# Mutating a nanobody against lumazine synthase

Target, 6,7-dimethyl-8-ribityllumazine synthase from Verrucomicrobiota: MSSQLPPRPESCTTPWRVAIVASLYNPIWVEGLVSHFESELRLICPQAKVQIHRVPGSFELPLAVELLAASREVDAVAAFGVLLNGETAHATLVAQAVTHALLESSLKHHLPVLHEVLLVQGEAQAAARCLEADLNRGTEAARAAVRMLRTVEGLRLPHPSQNA

Starting nanobody, numbered sequentially along the chain: QVQLVESGGGLVQAGGSLRLSCAASGFTVNDYLMYWYRQAPGKEREWVAAILPGTDITEYADSVKGRFTISRDNAKNTVYLQMNSLKPEDTAVYYCYVIVERQYWGQGTQVTVSA

Computed backbone of the complex, before any changes:
């Protein structure tokens, strides 16, 4: 029937610094993702410090992400874009290039990069993933962000640090 | 406190028109992405329309494109859904929706389109 999102992680008090980079292209879908991501993140981590940056389109996401990751002033970056498959053959090429570049920045800087650059088949799929209240990809990404922040923190410490 | 109150639903003949209103309080409608959803009996809730904050950029589900128009009146802090050329398939409870710090739904307004 309907799928379910991964469970919400335990709440935390750490003032994680999270940057959002969002494409201005397809703004209704992208804003739906961003709004749900920010709402869920603030619910889990109410002391999180969130900054939002806008770029013209999905192709411009990797440079912004790379600059933020390299700055060492953020703990995670979430990238949001929506590409409609069938607009051009170009959409698939952009999605592939962006995916590779985002992963590369994450590995290079040892920093979580949440990839929510969606290639969707049409408006029904876009609404289901970007606007739907219960199964939103932005909500899912917020939960993943918190889990990855904790994972990275734990992997870097020689002894467990208790940060409840 | 955020509140959304829908009104304007009712019974209408196929081919007719209705205008739904969503009166908002506790936030400024022009600052947020505002949505209309609907739920027919026995079906999952589905998205109908959305309007972007600060602009007149709008988007619609394919099933309503060309027939429905979402708009807002900032002076009244209200979002509208103008529904024209109504079909029996449009029969549903219509909900206004916004995300501010969390998700908020209105109580819904019933629209019934008779053949």
């Amino acid at each position: 029937m309907s799928s379910q999102l991964p469970p919400r992680p335990e709440s935390c008090t750490t003032p994680w610094r999270v940057a959002i980079v969002a494409s201005l292209y397809n703004p209704i879908w992208v804003e739906g993702l961003v709004s749900h991501f920010e709402s869920e993140l603030r619910l889990i981590c109410p002391q999180a410090k969130v900054q939002i940056h806008r770029v013209p389109g999905s192709f411009e996401l990797p440079l912004a992400v790379e600059l933020l990751a390299a700055s060492r002033e953020v703990d995670a970056v979430a990238a949001f874009g929506v590409l409609l498959n069938g607009e051009t053959a170009h959409a698939t090429l952009v999605a592939q290039a962006v995916t590779h570049a985002l992963l590369e920045s994450s590995l290079k800087h040892h920093l979580p990069v949440l990839h929510e650059v969606l290639l969707v088949q049409g408006e029904a799929q876009a609404a289901a993933r970007c606007l739907e209240a219960d199964l939103n990809r932005g909500t899912e990404a917020a939960r993943a962000a918190v889990r990855m922040l904790r994972t990275v923190e734990g992997l870097r410490l020689p002894h467990p640090s208790q940060n409840a | 406190q955020v509140q959304l109150v829908e009104s304007g639903g009712g019974l209408v003949q196929a081919g007719g028109s209705l205008r739904l209103s969503c009166a908002a309080s506790g936030f400024t409608v022009n600052d947020y992405l505002m949505y209309w959803y609907r739920q027919a009996p026995g079906k999952e809730r589905e998205w109908v329309a959305a309007i972007l904050p600060g602009t007149d950029i709008t988007e619609y589900a394919d099933s309503v494109k060309g027939r429905f128009t979402i708009s807002r009146d900032n002076a009244k802090n209200t979002v509208y859904l103008q529904m024209n050329s109504l079909k029996p398939e449009d029969t549903a409870v219509y909900y206004c929706y916004v995300i501010v710090e969390r998700q908020y739904w209105g109580q819904g307004t019933q629209v019934t389109v008779s053949a």

All structures and outcomes here are computed predictions, not experimental measurements.

## Design 1

Is the L33→H + I57→V variant likely to gain or lose affinity for the target?

Result: It is predicted to lose much of its affinity. In the starting binder, L33 in CDR1 rests against target E31, and I57 in CDR2 against target P27. A polar ring and a shorter side chain may fit there less well, but the variant cannot be placed reliably. The start remains the running best.

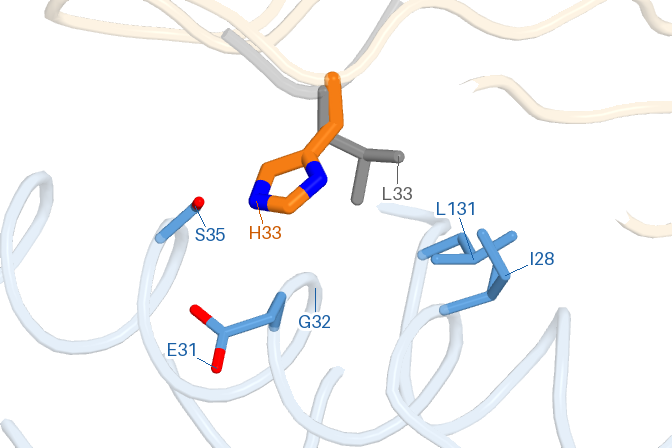
L33→H near target I28, E31 and S35, with the old side chain gray, the new one orange and target residues blue. Each close-up shows one of several predicted models, with close polar atoms joined by dashes; the text counts only contacts that most of the models share.

## Design 2

Does Y35→F + R102→K weaken binding?

Result: Yes, predicted binding falls sharply. Before mutation, binder Y35 in CDR1 lies against target L131, while R102 in CDR3 grazes target S39. Both mutations are conservative, and these contacts do not explain the loss.

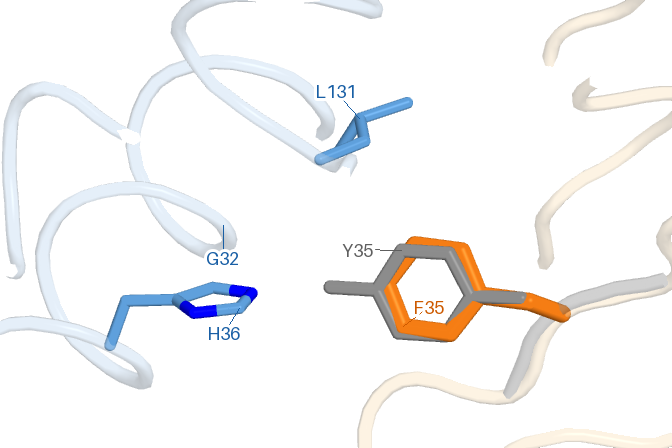
Y35→F beside target G32, H36 and L131.

## Design 3

Does I99→T + Q103→F make this nanobody a weaker binder?

Result: Yes, it is predicted to be far weaker. In the running best's CDR3, I99 covers target helix residues S35, H36 and S39, and Q103 meets target A133. Threonine offers less nonpolar surface and phenylalanine adds bulk; without a dependable pose, either could be responsible.

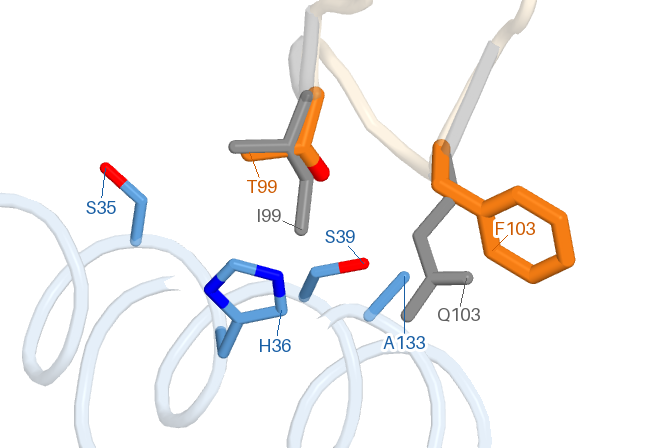
I99→T + Q103→F laid onto the earlier pose, with target S35, H36, S39 and A133.

## Design 4

What verdict would you give L33→I + I57→L?

Result: Unfavourable; modelled binding goes down. Binder residue 33 trades its contact with target E31 for glancing ones with G32 and S35, and binder residue 57 lets go of target P27. Both mutations preserve size and hydrophobicity, so side-chain shape probably matters.

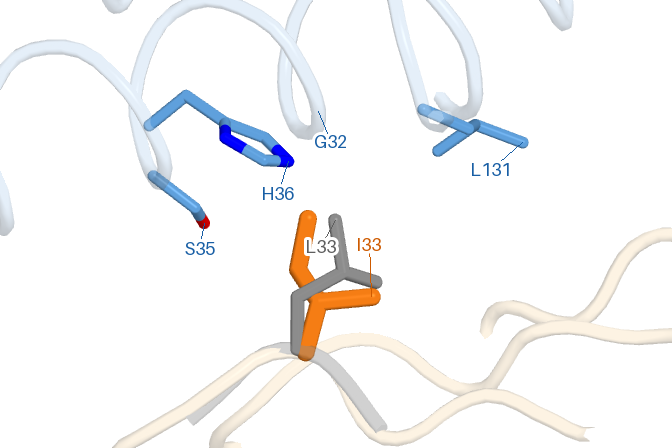
L33→I with the old binder laid onto the new pose, near target G32, S35, H36 and L131.

## Design 5

Where does P53→K + I57→E belong: stronger binder, weaker binder or no change?

Result: Stronger binder, by prediction. In the binder's CDR2, P53 has no lasting target contact, whereas K53 lies along target E31 and forms a salt bridge with it. Binder E57 keeps the contact with target P27. The new charge pair plausibly outweighs repulsion from nearby target R54, though neither mutation is tested alone. Both carry forward in the new running best.

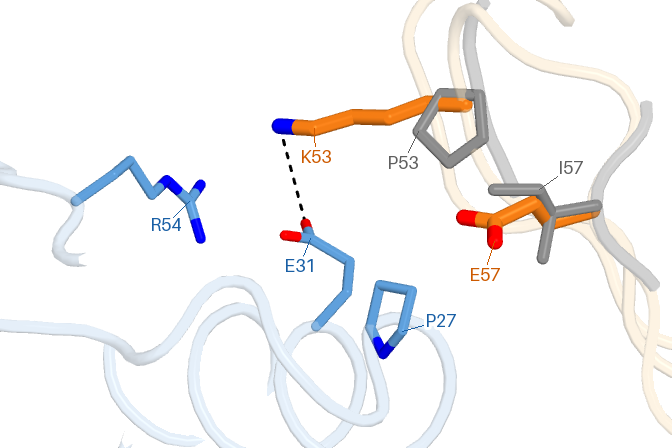
P53→K + I57→E with target P27, E31 and R54.

## Design 6

Is L33→Q + L52→V likely to raise or lower affinity?

Result: It is expected to lower it greatly. In the running best, L33 and L52 both touch target I28 and E31, and L52 also reaches P27. Added polarity and a shorter side chain may loosen this shared patch, although the variant's pose is uncertain.

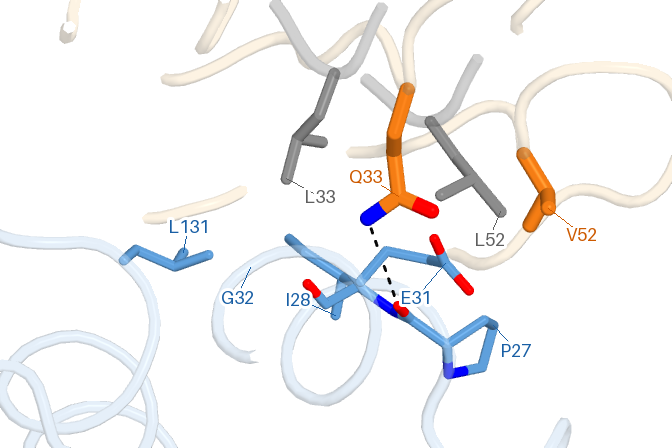
L33→Q + L52→V around target P27, I28 and E31.

## Design 7

Does Y35→F + I99→M weaken binding?

Result: Yes, computed binding drops steeply. Binder Y35 ordinarily meets target L131, and I99 meets target S35 and H36. Flexible methionine may fit the helix less well than isoleucine, but no reliable pose emerges, and the lost tyrosine hydroxyl could also contribute.

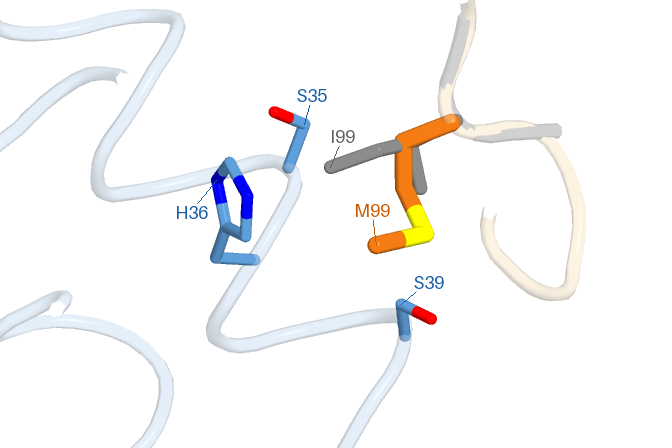
I99→M laid onto the earlier pose, beside target S35, H36 and S39.

## Design 8

Does L33→M + I99→H make a weaker binder?

Result: Yes, a much weaker one in the prediction. The mutations replace the binder's branched aliphatic side chains against target I28 and E31 (L33) and S35 and H36 (I99). Poorer shape matching is plausible, though the new contacts are unresolved.

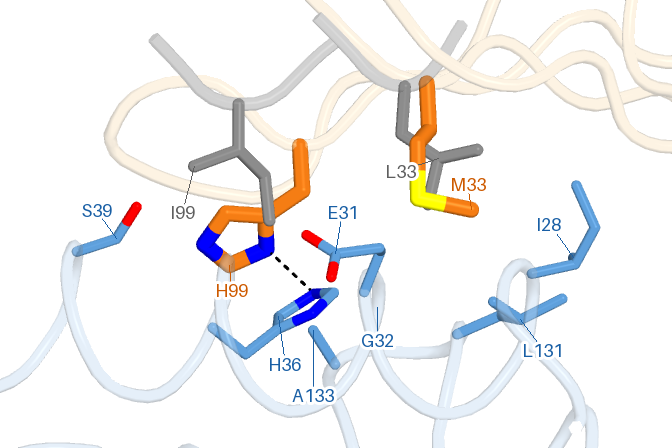
L33→M + I99→H among target I28, E31, H36 and S39.

## Design 9

What is your verdict on T58→M + Y97→N?

Result: Unfavourable; predicted binding goes far down. Binder T58 only brushes target I28, while Y97 hydrogen-bonds to target H36. Asparagine may be too short to keep that bond, but the variant has no trustworthy pose and methionine's part is unknown.

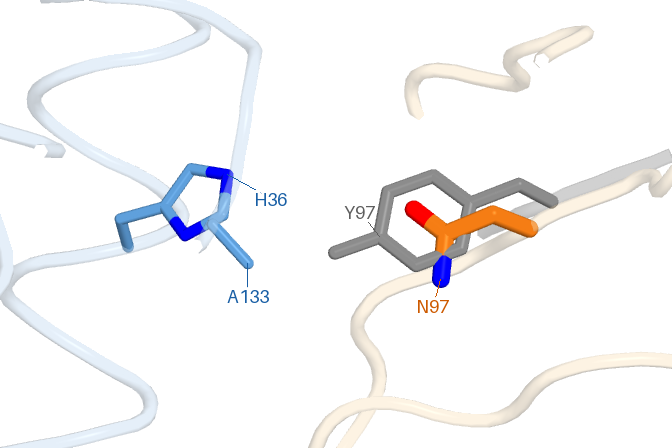
Y97→N near target H36 and A133.

## Design 10

Would you class L33→V + E59→L as stronger, weaker or unchanged?

Result: Far weaker, as modelled. Binder L33 sits against target I28 and E31, and E59 in CDR2 against target I28 and W29. Leucine might seem suited to those nonpolar neighbours, yet paired with the shorter valine it yields no convincing complex.

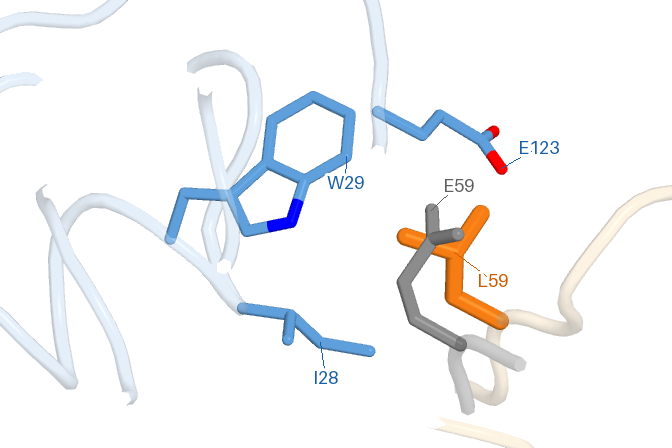
E59→L beside target I28, W29 and E123.

## Design 11

Is the E59→Y + I99→N variant likely to gain or lose affinity?

Result: It is predicted to lose a great deal. Binder N99 hydrogen-bonds to target S35 and S39, replacing isoleucine's packing against S35 and H36. Binder Y59 keeps target I28 but loses W29. Elsewhere, binder L52 and K53 stop packing against target E31, and the backbone hydrogen bond from binder E101 to target S39 disappears. The new bonds apparently cannot repay these losses.

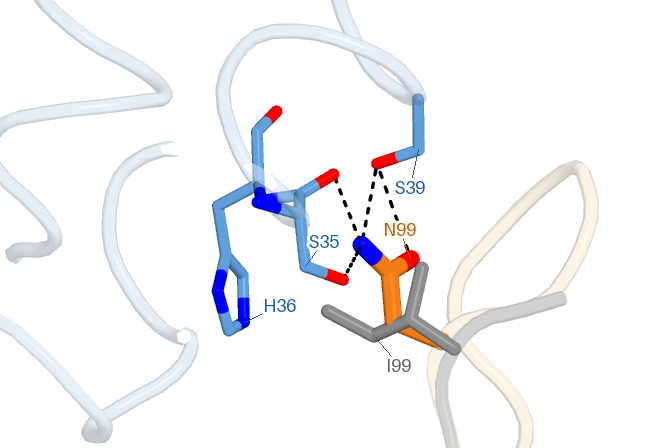
I99→N with target S35, H36 and S39.

## Design 12

Does L33→Y + Y97→L weaken binding?

Result: Yes, severely, according to the prediction. Tyrosine may crowd the space binder L33 occupies beside target I28 and E31, and leucine cannot reproduce binder Y97's hydrogen bond to target H36. No dependable pose confirms either explanation.

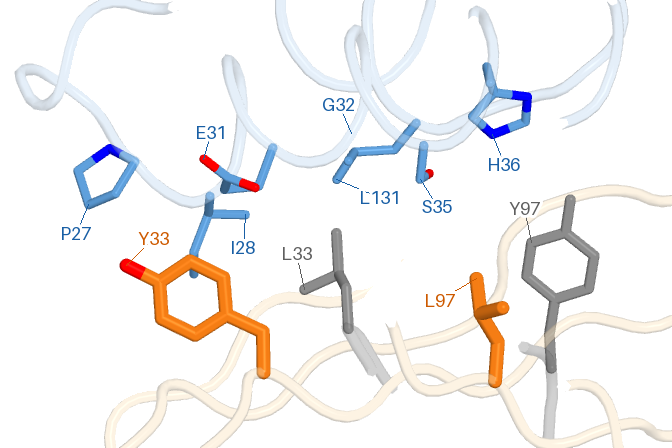
L33→Y + Y97→L among target I28, E31, S35 and H36.

## Design 13

Does L33→V + L52→P make the nanobody a weaker binder?

Result: Yes, it is computed to be far weaker. Both binder leucines over the target's P27, I28 and E31 patch become smaller. Proline could also distort CDR2, though the variant's placement is unclear.

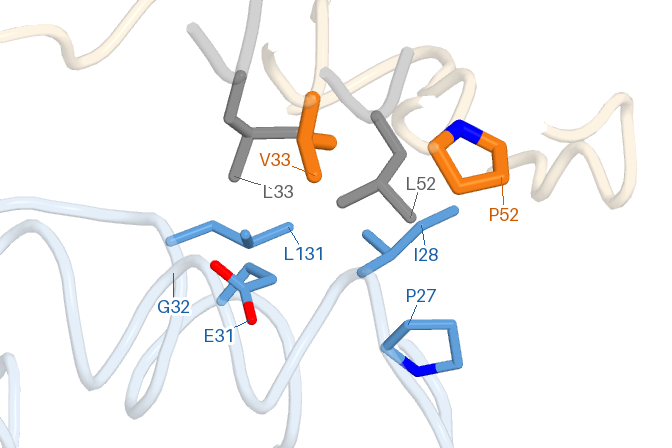
L33→V + L52→P near target P27, I28 and E31.

## Design 14

How would you judge N30→D + Y35→D?

Result: Favourable; predicted binding goes up. Binder residue 30 makes no stable target contact before or after. D35 only skims target L131, where tyrosine packed, while binder framework residue W47 gains contact with target E132. A smaller residue 35 may let the framework settle closer, but the added charges could matter too. Both CDR1 mutations join the running best.

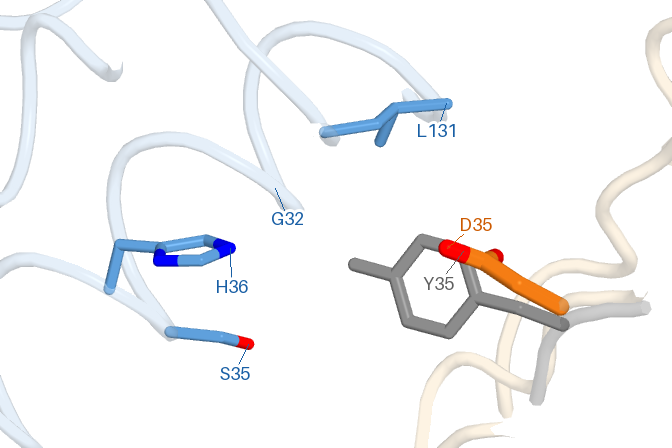
Y35→D near target G32, S35, H36 and L131.

## Design 15

Which bin fits T55→S + V100→S: stronger binder, weaker binder or no change?

Result: Stronger binder, as computed. Binder residue 55 still has no steady contact. S100 lightly touches target S39, which valine did not engage, and neighbouring binder I99 now packs against S39. A small CDR3 adjustment may explain the gain, though the two mutations cannot be separated. This becomes the running best.

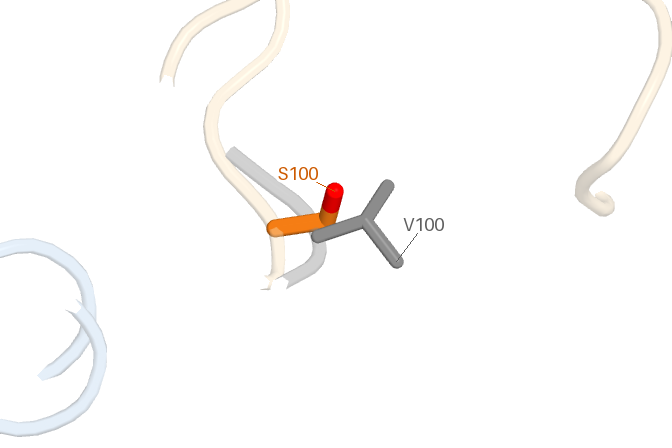
V100→S, with no target residue close enough to draw.

## Design 16

Is L33→M + L52→S likely to increase or reduce affinity?

Result: A large reduction is predicted. Binder L33 and L52 together cover target P27, I28 and E31. Small, polar serine probably covers less, and methionine changes the shape beside it, but the variant finds no reliable pose.

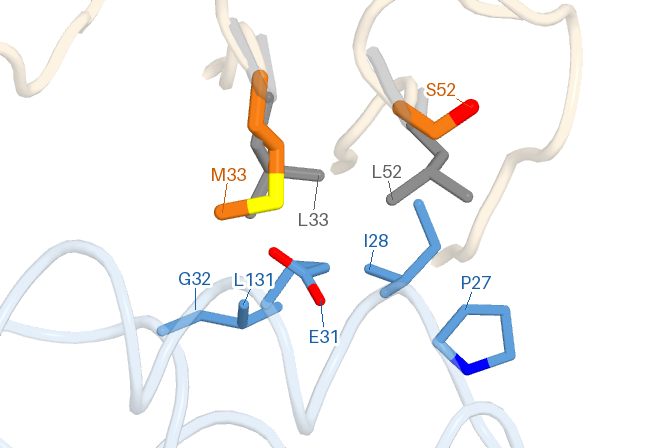
L33→M + L52→S around target P27, I28 and E31.

## Design 17

Does L52→R + K53→L weaken binding?

Result: Yes, modelled binding is much weaker. Leucine cannot keep binder K53's salt bridge to target E31, and arginine puts a charge where binder L52 meets nonpolar target P27 and I28. Moving the positive charge one position apparently does not compensate, though the new contacts are uncertain.

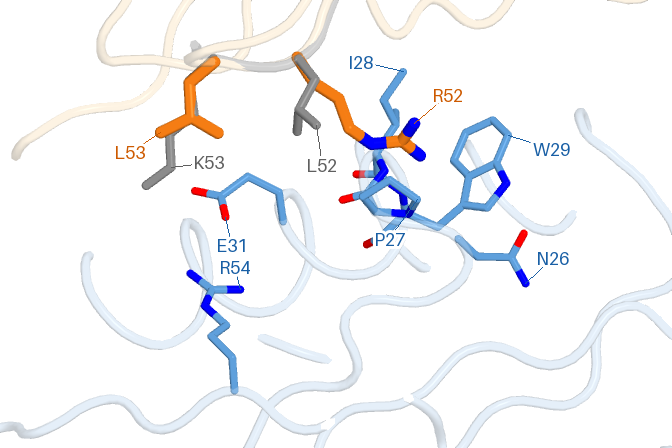
L52→R + K53→L laid onto the earlier pose, with target P27, I28, E31 and R54.

## What this target wants from a binder

The overall best is design 15, predicted to bind far better than the start. It carries N30→D + Y35→D + P53→K + T55→S + I57→E + V100→S.

Final sequence: QVQLVESGGGLVQAGGSLRLSCAASGFTVDDYLMDWYRQAPGKEREWVAAILKGSDETEYADSVKGRFTISRDNAKNTVYLQMNSLKPEDTAVYYCYVISERQYWGQGTQVTVSA

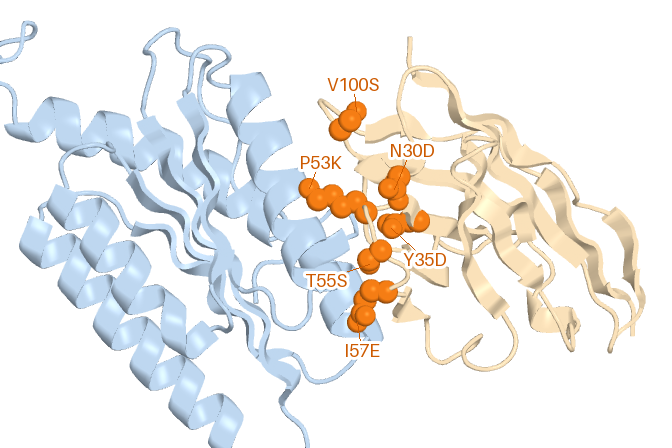
The final complex, with the target pale blue, the binder pale orange and side chains that differ from the start as orange spheres.

The predictions favour branched nonpolar side chains along the target's helical surface: binder L33 and L52 over the P27, I28 and E31 patch, and I99 over S35, H36 and S39. Binder A50, E57 and E59 extend the packing around target P27, I28 and W29. They also favour polar groups with enough reach, with binder K53 pairing with target E31 and Y97 hydrogen-bonding to target H36. Binder E101 adds a backbone hydrogen bond to target S39.

The binder's framework contributes too, although these positions are untested. Y37 bonds to the backbone of target L131, W47 lies against target W29, A127, L131 and E132, and K65 pairs with target E123 despite binder D62's like charge nearby.

The predicted gains come from pairs that mostly alter residues with little prior contact, and position 35 does not need a ring. The predictions argue against replacing binder L33, L52, E59, Y97 or I99, or trading packing for hydrogen bonds. Every such design fares worse, although paired mutations leave each position's share uncertain.